Engineer: The target is a phage-related protein from the Pseudomonas syringae group: MSPYKISGTTVVSFSGGRTSAYMLRQVLDANDDLDDLIVTFANTGKEHPATLDFVNECARRWQVLIVWLEYRDDDLGFAIVTYETASRDGEPFEALIRKRSYLPNTVTVLHH

The starting nanobody, numbered sequentially along its chain, is: QVQLQESGGGLVQPGGSLRLSCAASGFTSRRAMLRWYRQAPGEEREFVAFIIPLLGITNYADSVKGRFTISRDNGKNTLYLQMNSLKPEDTAVYFCVAQYSPDNISWGQGTQVTVSS

The predicted pose of the binder on its target:
């Protein structure tokens, strides 16, 4: 049995790099039924433009939905965007850094 | 190919409610992004709501927030749009949309919703 055969709901975090693309390709090749597969790409807004292009091309060529996520400082904590609307100005990254820097220990107080 | 069939449209008075249904065949809708769009005469198609079933995520256009609810029937290939507190400006043809990849997007034929006294 291939180590890439999935069972049940599976989330694959695709970074847009070669290693994660190889892994995603292997998952797609090893499974005839992809109903339980979700592929995500977390866009920082600071990615090289070629990375965004590569992620979209993988989705197009491989006929797979990739859910594009960006950090937001709001109640939901993230936004779902498209290749066309994805941040290229780094704001998701900057918002995340501001949040962590402002509240380094207050989250630990809220534990559980 | 995925085939989508909307139903549940009709004529309703302002303040009324309707529930739209979209039956999908061919592919399971579990991993797709499922959406409702609408188009009033002479206008461009307008986003209404989406759901990503495997993630349990929903989102709505500001114009329908609090009045419309998108949902999916567990174990069935059916998408729903519950429309409450309907207004004349909600009058449009409503389309069910399933997207499996950037280039694999299926549209239904649409169902007419008319809100008029």
């Amino acid at each position: 049995m291939s180590p890439y055969k999935i069972s049940g709901t599976t989330v694959v975090s695709f970074s847009g790099g070669r290693t994660s693309a190889y892994m995603l390709r292997q998952v797609l090749d090893a499974n005839d039924d992809l109903d339980d597969l979700i592929v995500t790409f977390a866009n920082t807004g600071k990615e090289h433009p070629a990375t965004l292009d590569f992620v979209n091309e993988c989705a197009r060529r491989w006929q797979v939905l990739i859910v594009w996520l960006e950090y937001r400082d709001d109640d939901l904590g993230f936004a779902i965007v498209t290749y066309e609307t994805a941040s290229r100005d780094g704001e998701p990254f900057e918002a995340l850094i501001r949040k962590r820097s402002y509240l380094p220990n207050t989250v630990t107080v809220l534990h559980h | 190919q995925v085939q989508l069939q909307e139903s549940g449209g009709g004529l309703v008075q302002p303040g009324g409610s309707l529930r739209l249904s979209c039956a999908a065949s061919g592919f399971t809708s579990r991993r797709a992004m499922l959406r409702w769009y609408r188009q009033a005469p002479g206008e461009e198609r307008e986003f209404v709501a989406f759901i990503i079933p495997l993630l349990g995520i929903t989102n709505y256009a500001d114009s329908v927030k609090g009045r419309f609810t998108i949902s999916r029937d567990n174990g069935k290939n059916t998408l729903y749009l519950q429309m409450n507190s309907l207004k004349p400006e909600d009058t449009a043809v409503y389309f069910c949309v399933a997207q499996y990849s950037p280039d694999n997007i299926s549209w239904g034929q649409g169902t007419q919703v008319t809100v008029s006294s």

Analyst: All structures and binding outcomes here are predictions, with no measurements behind them.

Engineer: The first trial makes R31D, I52D and N104D in the binder. R31 rests against target L34 and D35, I52 against target V67, and N104 grazes target Q63. What happens?

Analyst: Computed binding goes down sharply, and no reliable pose emerges. Aspartate may be repelled by target D35 and poorly suited to nonpolar V67, though the effects can't be separated. The starting design stays.

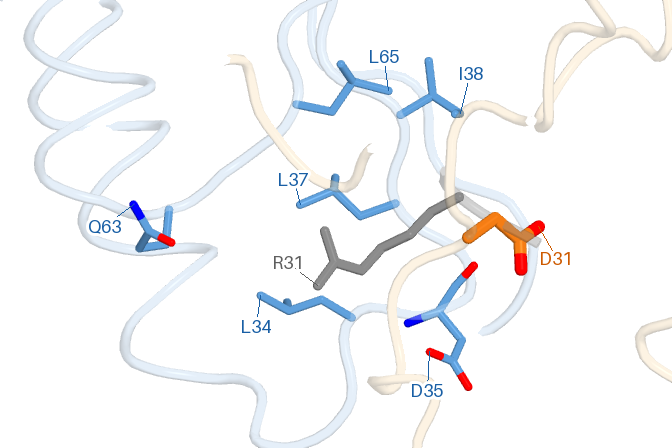
R31D overlaid on the earlier pose, with the old side chain gray, the new one orange, and target residues including L34 and D35 blue. These views use one predicted model apiece and draw its polar contacts as dashes; the discussion ignores those that don't recur across predictions.

Engineer: What about Q99E and S101A in CDR3? Q99 only brushes target L65, while S101 hydrogen-bonds to target Q63 and packs against Q63 and V64.

Analyst: The pair is favored by the calculation and carried forward. E99 now packs against target L65, and A101 keeps only the Q63 packing. Binder D103 trades its salt bridge with target R60 for a hydrogen bond to Q63. The loop may simply sit more snugly.

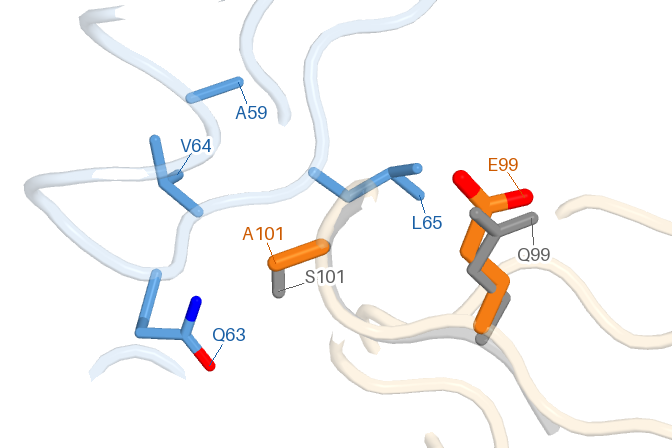
S101A and Q99E beside target A59, Q63, V64 and L65.

Engineer: Next are R30N and M33K in CDR1, with Y100R in CDR3. R30 forms a salt bridge with target D36, M33 lies against target L65, and Y100 pairs its backbone with that leucine's.

Analyst: This variant is predicted to bind more tightly and becomes the best design so far. N30 hydrogen-bonds to target D36, while K33 and R100 preserve the L65 contacts. Binder L55 gains target V67, and binder R31 stops packing against target L34. These modest changes don't clearly explain the gain.

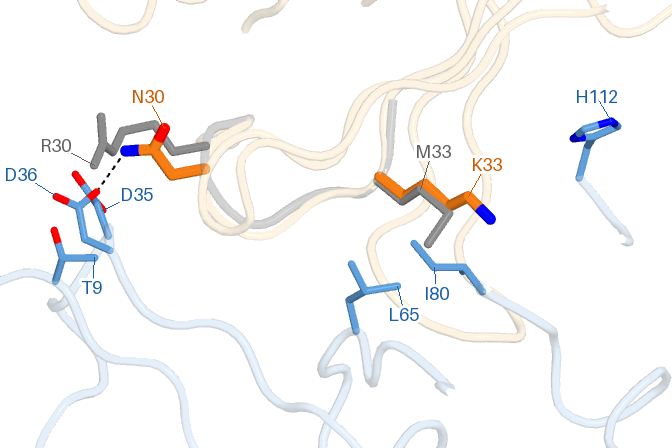
R30N and M33K with target residues including D35, D36 and L65.

Engineer: How do T28N and A32Y fare? Both are in CDR1, where T28 leans on target D35 and A32 hardly reaches target L65.

Analyst: Computed binding goes up, and both are kept. N28 hydrogen-bonds to target D36 and the backbone of L34 and D35, and packs against L34. Binder R31 moves its hydrogen bonding from the target backbone at L34 to that at D32 and L37. Y32 remains marginal, so the polar network is the likelier cause, although neither mutation is tested alone.

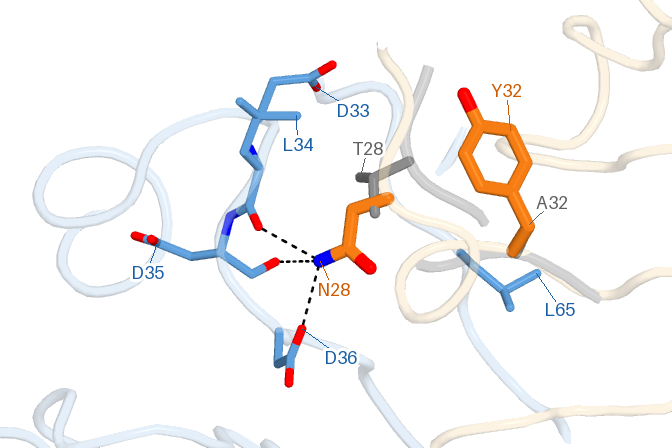
T28N and A32Y near target D33 through D36 and L65.

Engineer: Now take F50M, I52E and D103G. In CDR2, F50 contacts target I80, and I52 contacts target V67 and I80. D103 lies against target R60 and hydrogen-bonds to Q63.

Analyst: The calculation strongly disfavors this set, so it is dropped. There is no dependable pose to inspect. Both acidic replacements at binder position 52 accompany large losses, suggesting that the nonpolar strand surface opposite tolerates charge poorly.

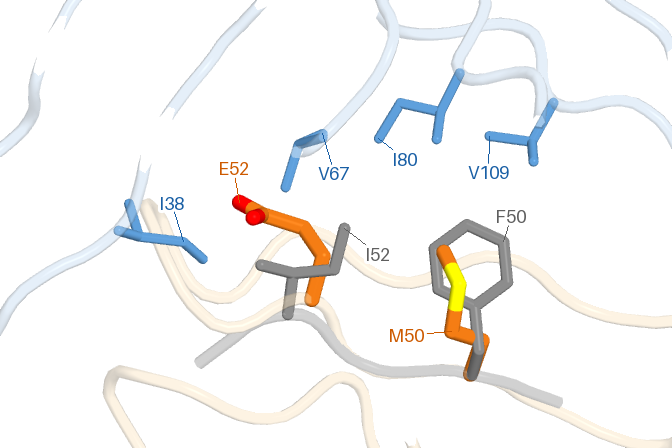
I52E and F50M overlaid on the earlier pose, with target I38, V67, I80 and V109.

Engineer: And N28T, K33L and I57V? N28 bonds to the target's L34 to D36 loop, K33 touches target L65, and I57 touches target I80.

Analyst: The result is expected to be a much weaker binder and is set aside. T28 just grazes target D35, L33 still meets target L65, and V57 moves to target F78. Binder R31 loses its backbone bonds, and binder L55 loses target V67. Threonine probably cannot span the loop as asparagine's longer amide side chain does.

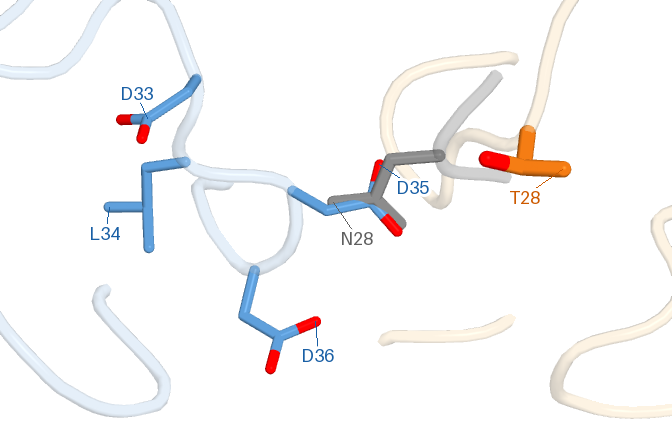
N28T beside target D33, L34, D35 and D36.

Engineer: What follows from N30Y, I57L and P102Y? N30 bonds to and packs against target D36, I57 meets target I80, and P102 sits on the target helix at A59 and R60.

Analyst: It underperforms by a wide margin in silico, leaving the best design so far unchanged. No trustworthy pose is found. Tyrosine may be too bulky at either site, and replacing proline could loosen CDR3.

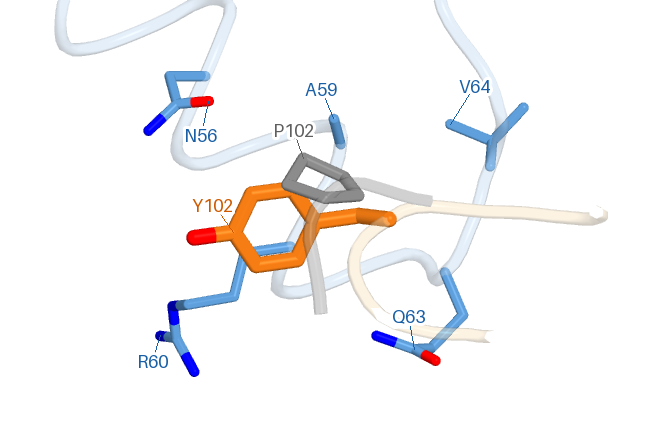
P102Y with target N56, A59, R60, Q63 and V64.

Engineer: Consider N30D with L55I. N30 has its hydrogen bond to target D36, and L55 nestles among target V11, I38 and V67.

Analyst: Predicted binding is far weaker, so neither is kept. D30 puts a negative charge near target D35, I55 reaches only target I38, and binder N28 loses its hold on the target backbone. Charge repulsion and the poorer fit of a beta-branched side chain could both contribute.

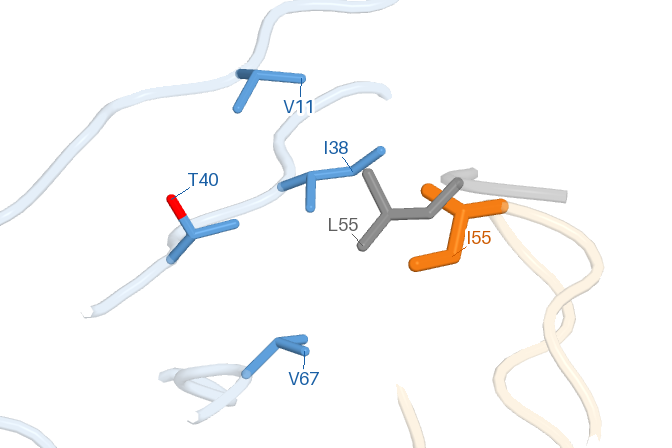
L55I among target V11, I38, T40 and V67.

Engineer: What of R31K and L55A? R31 bonds to the backbone of target D32 and L37 and packs against L37, while L55 covers target V11, I38 and V67.

Analyst: Computed binding goes down, and the pair is dropped. K31 forms a salt bridge with target D33, A55 scarcely reaches target I38, and binder N28 loses its backbone bonds. New hydrogen bonds from binder N28 and N30 to target D35 may, with the salt bridge, partly offset the lost contacts.

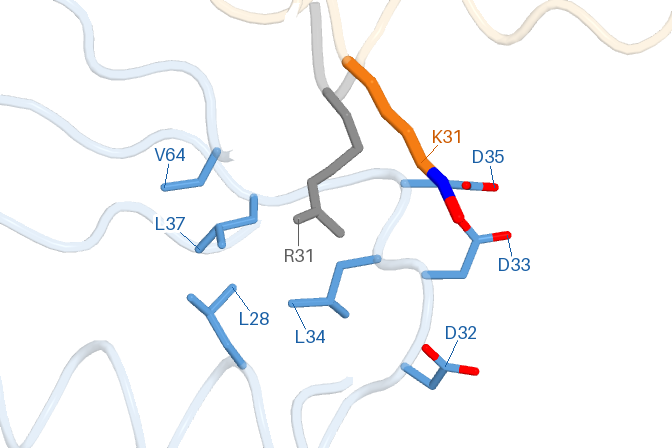
R31K with target residues including D32, D33 and L37.

Engineer: Then N30R and K33E, where N30 bonds to target D36 and K33 lies along target L65?

Analyst: They are heavily disfavored by the calculation and discarded. R30 regains the salt bridge with target D36 and bonds to the D35 backbone, and E33 still touches target L65. Binder R31 also pairs with target D35. But the pose shifts and binder N28 leaves the target backbone, so added salt bridges apparently don't compensate for the altered fit.

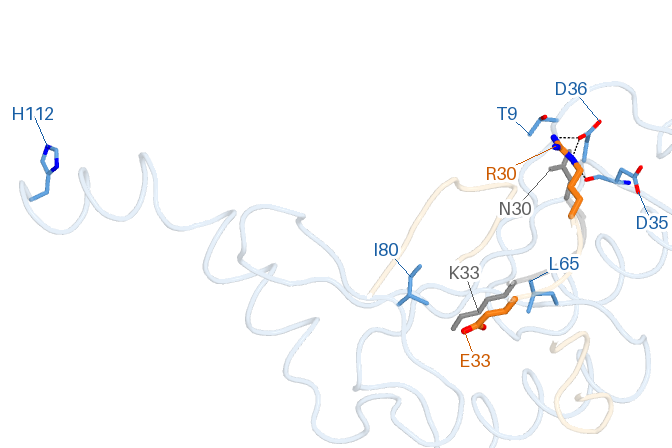
N30R and K33E with target residues including D35, D36 and L65.

Engineer: Another trial combines N59F and A101L. Binder N59, in CDR2, has no consistent target contact, and A101 rests on target Q63.

Analyst: This one is predicted to bind much more weakly and isn't retained. Without a credible pose the cause is uncertain, but leucine might crowd CDR3 against the target, or phenylalanine might disturb CDR2.

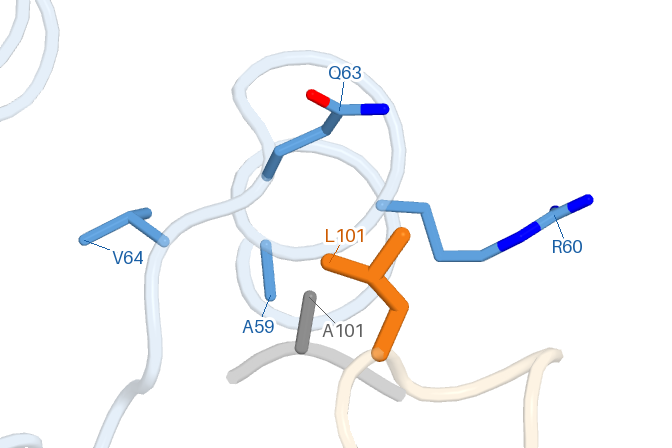
A101L near target A59, R60, Q63 and V64.

Engineer: How about R31P and L54F? R31 holds the target backbone at D32 and L37, and L54 fits against target T9, D36, L37 and I38.

Analyst: Computed binding falls steeply, and the best design so far stands. P31 merely packs against target L34, F54 touches target D35 and I38, and binder N28 loses its backbone bonds. Proline cannot donate arginine's hydrogen bonds, and the aromatic ring may fit leucine's site poorly.

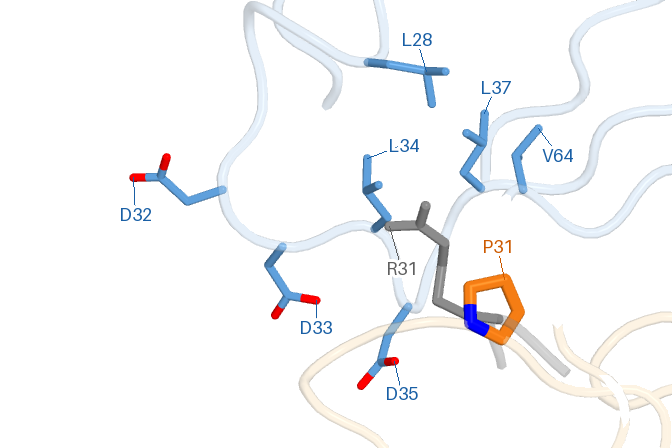
R31P with target residues including D32, L34 and L37.

Engineer: Next come N28T, K33I and L54A. N28 engages target L34 through D36, K33 meets target L65, and L54 spans target T9 and D36 through I38.

Analyst: The variant greatly underperforms in silico and is dropped. T28 hydrogen-bonds to target D35, I33 keeps target L65, and A54 retains only target I38. Binder R31 falls back to the target L34 backbone, and binder L55 loses target V11. Both the polar network and the nonpolar packing look thinner, which probably explains the loss.

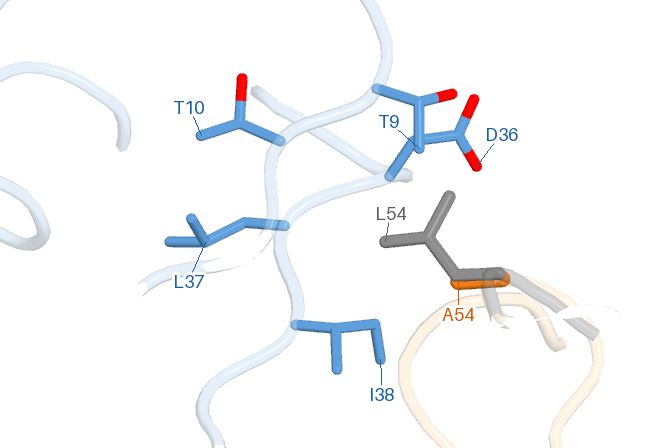
L54A beside target T9, T10, D36, L37 and I38.

Engineer: What do N30Y and Y32F do? N30 hydrogen-bonds to target D36, while Y32 only skims target L65.

Analyst: A far weaker binder is expected, so neither carries over. Y30 makes only glancing contact with target D35, D36 and I38, and F32 stays peripheral. Binder N28 slips off the target backbone, though it still bonds to D35. The ring at position 30 seems the likelier disruption, but the missing hydroxyl at 32 could matter too.

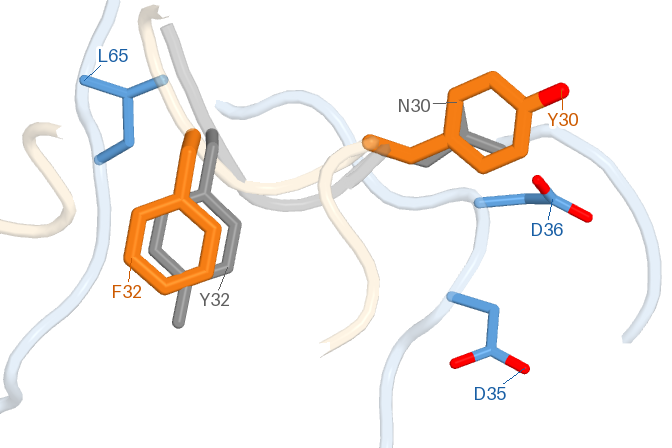
N30Y and Y32F with target D35, D36 and L65.

Engineer: Now F50I, R100Y and D103Y. F50 touches target I80. R100 forms a salt bridge with target D33, packs against Q63 and bonds to the backbone of Q63 and L65. D103 contacts target R60 and Q63.

Analyst: The calculation disfavors these by a large margin, and they are left behind. I50 keeps target I80 and Y103 keeps target R60, but Y100 only brushes target L65. The pose shifts, and binder N28 loses its backbone bonds. Removing the arginine that links the target's D33 and Q63 loops may let the binder slide.

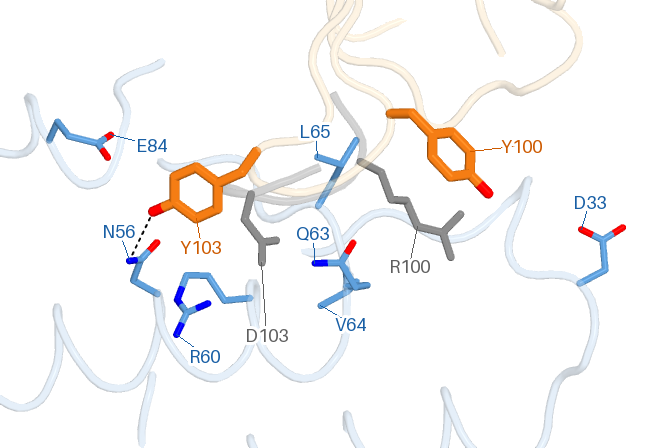
R100Y and D103Y with target residues including D33, R60, Q63 and L65.

Engineer: And Y32K with N104Y? Y32 is barely in reach of target L65, while N104 now hydrogen-bonds to and packs against target Q63.

Analyst: Modelled binding drops a long way, with no convincing pose, and both are discarded. Tyrosine may not fit where the small amide meets target Q63. Binder Y32 might also support the shape of CDR1, something its target contacts wouldn't reveal.

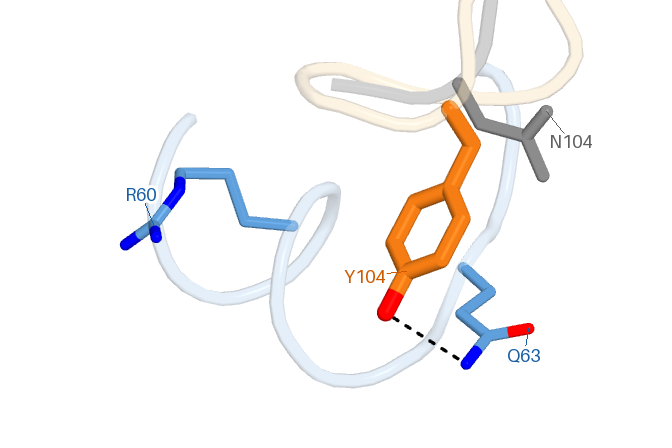
N104Y beside target R60 and Q63.

Engineer: Suppose the mutations are N30I and Y32Q, again at the hydrogen bond to target D36 and the faint contact with target L65.

Analyst: That design is predicted to bind far more weakly and isn't adopted. I30 has no stable target contact, Q32 remains marginal, and binder N28 loses its backbone bonds. Isoleucine's side chain cannot hydrogen-bond, and the other replacements at position 30 also suggest that a small, neutral amide suits this acidic loop.

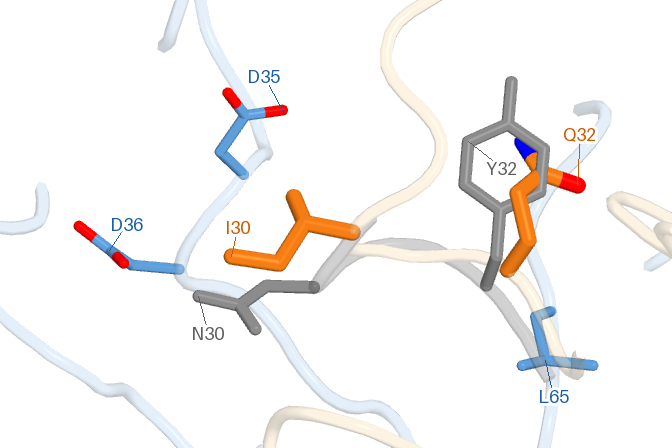
N30I and Y32Q near target D35, D36 and L65.

Engineer: What if N28T and R100Y restore those starting residues? N28 holds target L34 through D36, and R100 engages target D33, Q63 and L65.

Analyst: Computed binding goes far down, so the best design so far stays. T28 hardly touches target D35. Y100 keeps the target L65 backbone bond and Q63 packing but lacks the D33 salt bridge, and binder R31 loses its backbone bonds. A looser hold on the acidic loop is the probable cause.

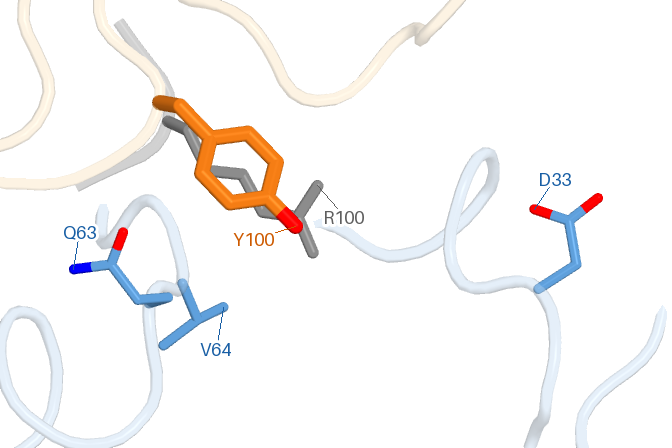
R100Y with target D33, Q63 and V64.

Engineer: How do N28K, R31Q and A101I fare? N28 bonds to target L34 through D36, R31 to the target backbone at D32 and L37, and A101 touches target Q63.

Analyst: They underperform severely in silico and are dropped. K28 forms a salt bridge with target D33, Q31 bonds to the target backbone at L34 and L37, and I101 adds target A59. However, binder N30 moves from target D36 to D35, and binder K33 loses target L65. The new contacts seem not to replace the earlier CDR1 arrangement.

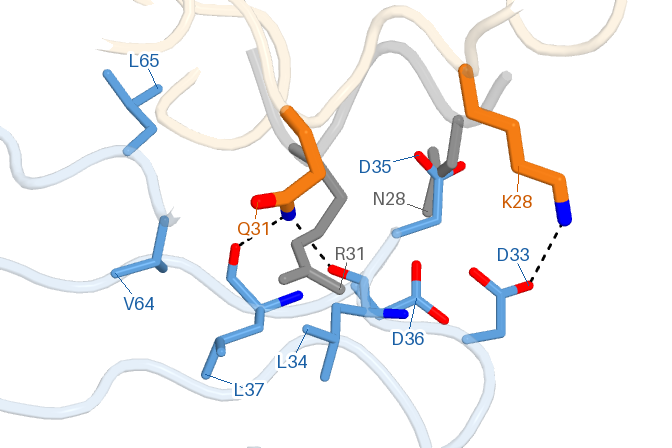
R31Q and N28K with target residues including D33 through L37.

Engineer: Which design comes out best overall?

Analyst: The one carrying T28N, R30N, A32Y, M33K, Q99E, Y100R and S101A. It has a confidently modelled interface and is predicted to bind much more tightly than the start.

Its sequence is: QVQLQESGGGLVQPGGSLRLSCAASGFNSNRYKLRWYRQAPGEEREFVAFIIPLLGITNYADSVKGRFTISRDNGKNTLYLQMNSLKPEDTAVYFCVAERAPDNISWGQGTQVTVSS

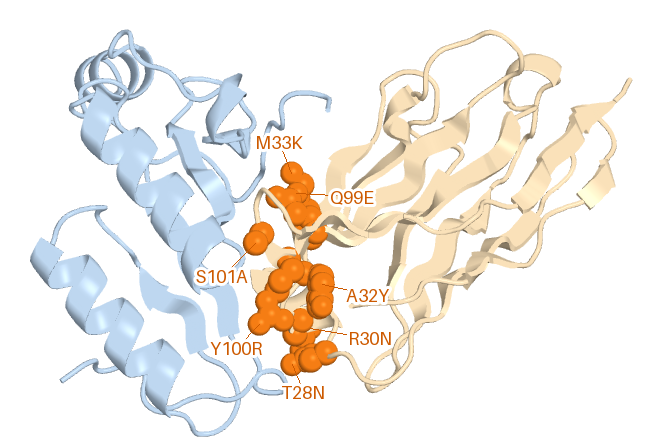
The whole final complex, with the target pale blue, the binder pale orange, and side chains that differ from the start as orange spheres.

Engineer: So what does this target want from a binder?

Analyst: Every trial changes several residues, so individual preferences are inferences. Along the target's acidic stretch from D32 to L37, the predictions favor well-placed hydrogen-bond donors: asparagine at binder positions 28 and 30, and arginine at 31 and 100. Against the target's strand residues V11, I38, V67 and I80, they favor a nonpolar CDR2 with F50, I52, L54, L55 and I57.

Around target L65, they favor packing from binder K33 and E99 and a backbone bond from position 100. Near target A59, R60 and Q63, they favor compact binder residues, A101 and P102, followed by polar D103 and N104.

The predictions disfavor designs with acidic residues at binder positions 30, 31 or 52, shortened or reshaped leucines at 54 and 55, or bulky replacements at 30 and 101 through 104. They also disfavor gaining a salt bridge at the expense of CDR1's hydrogen bonds to the target backbone.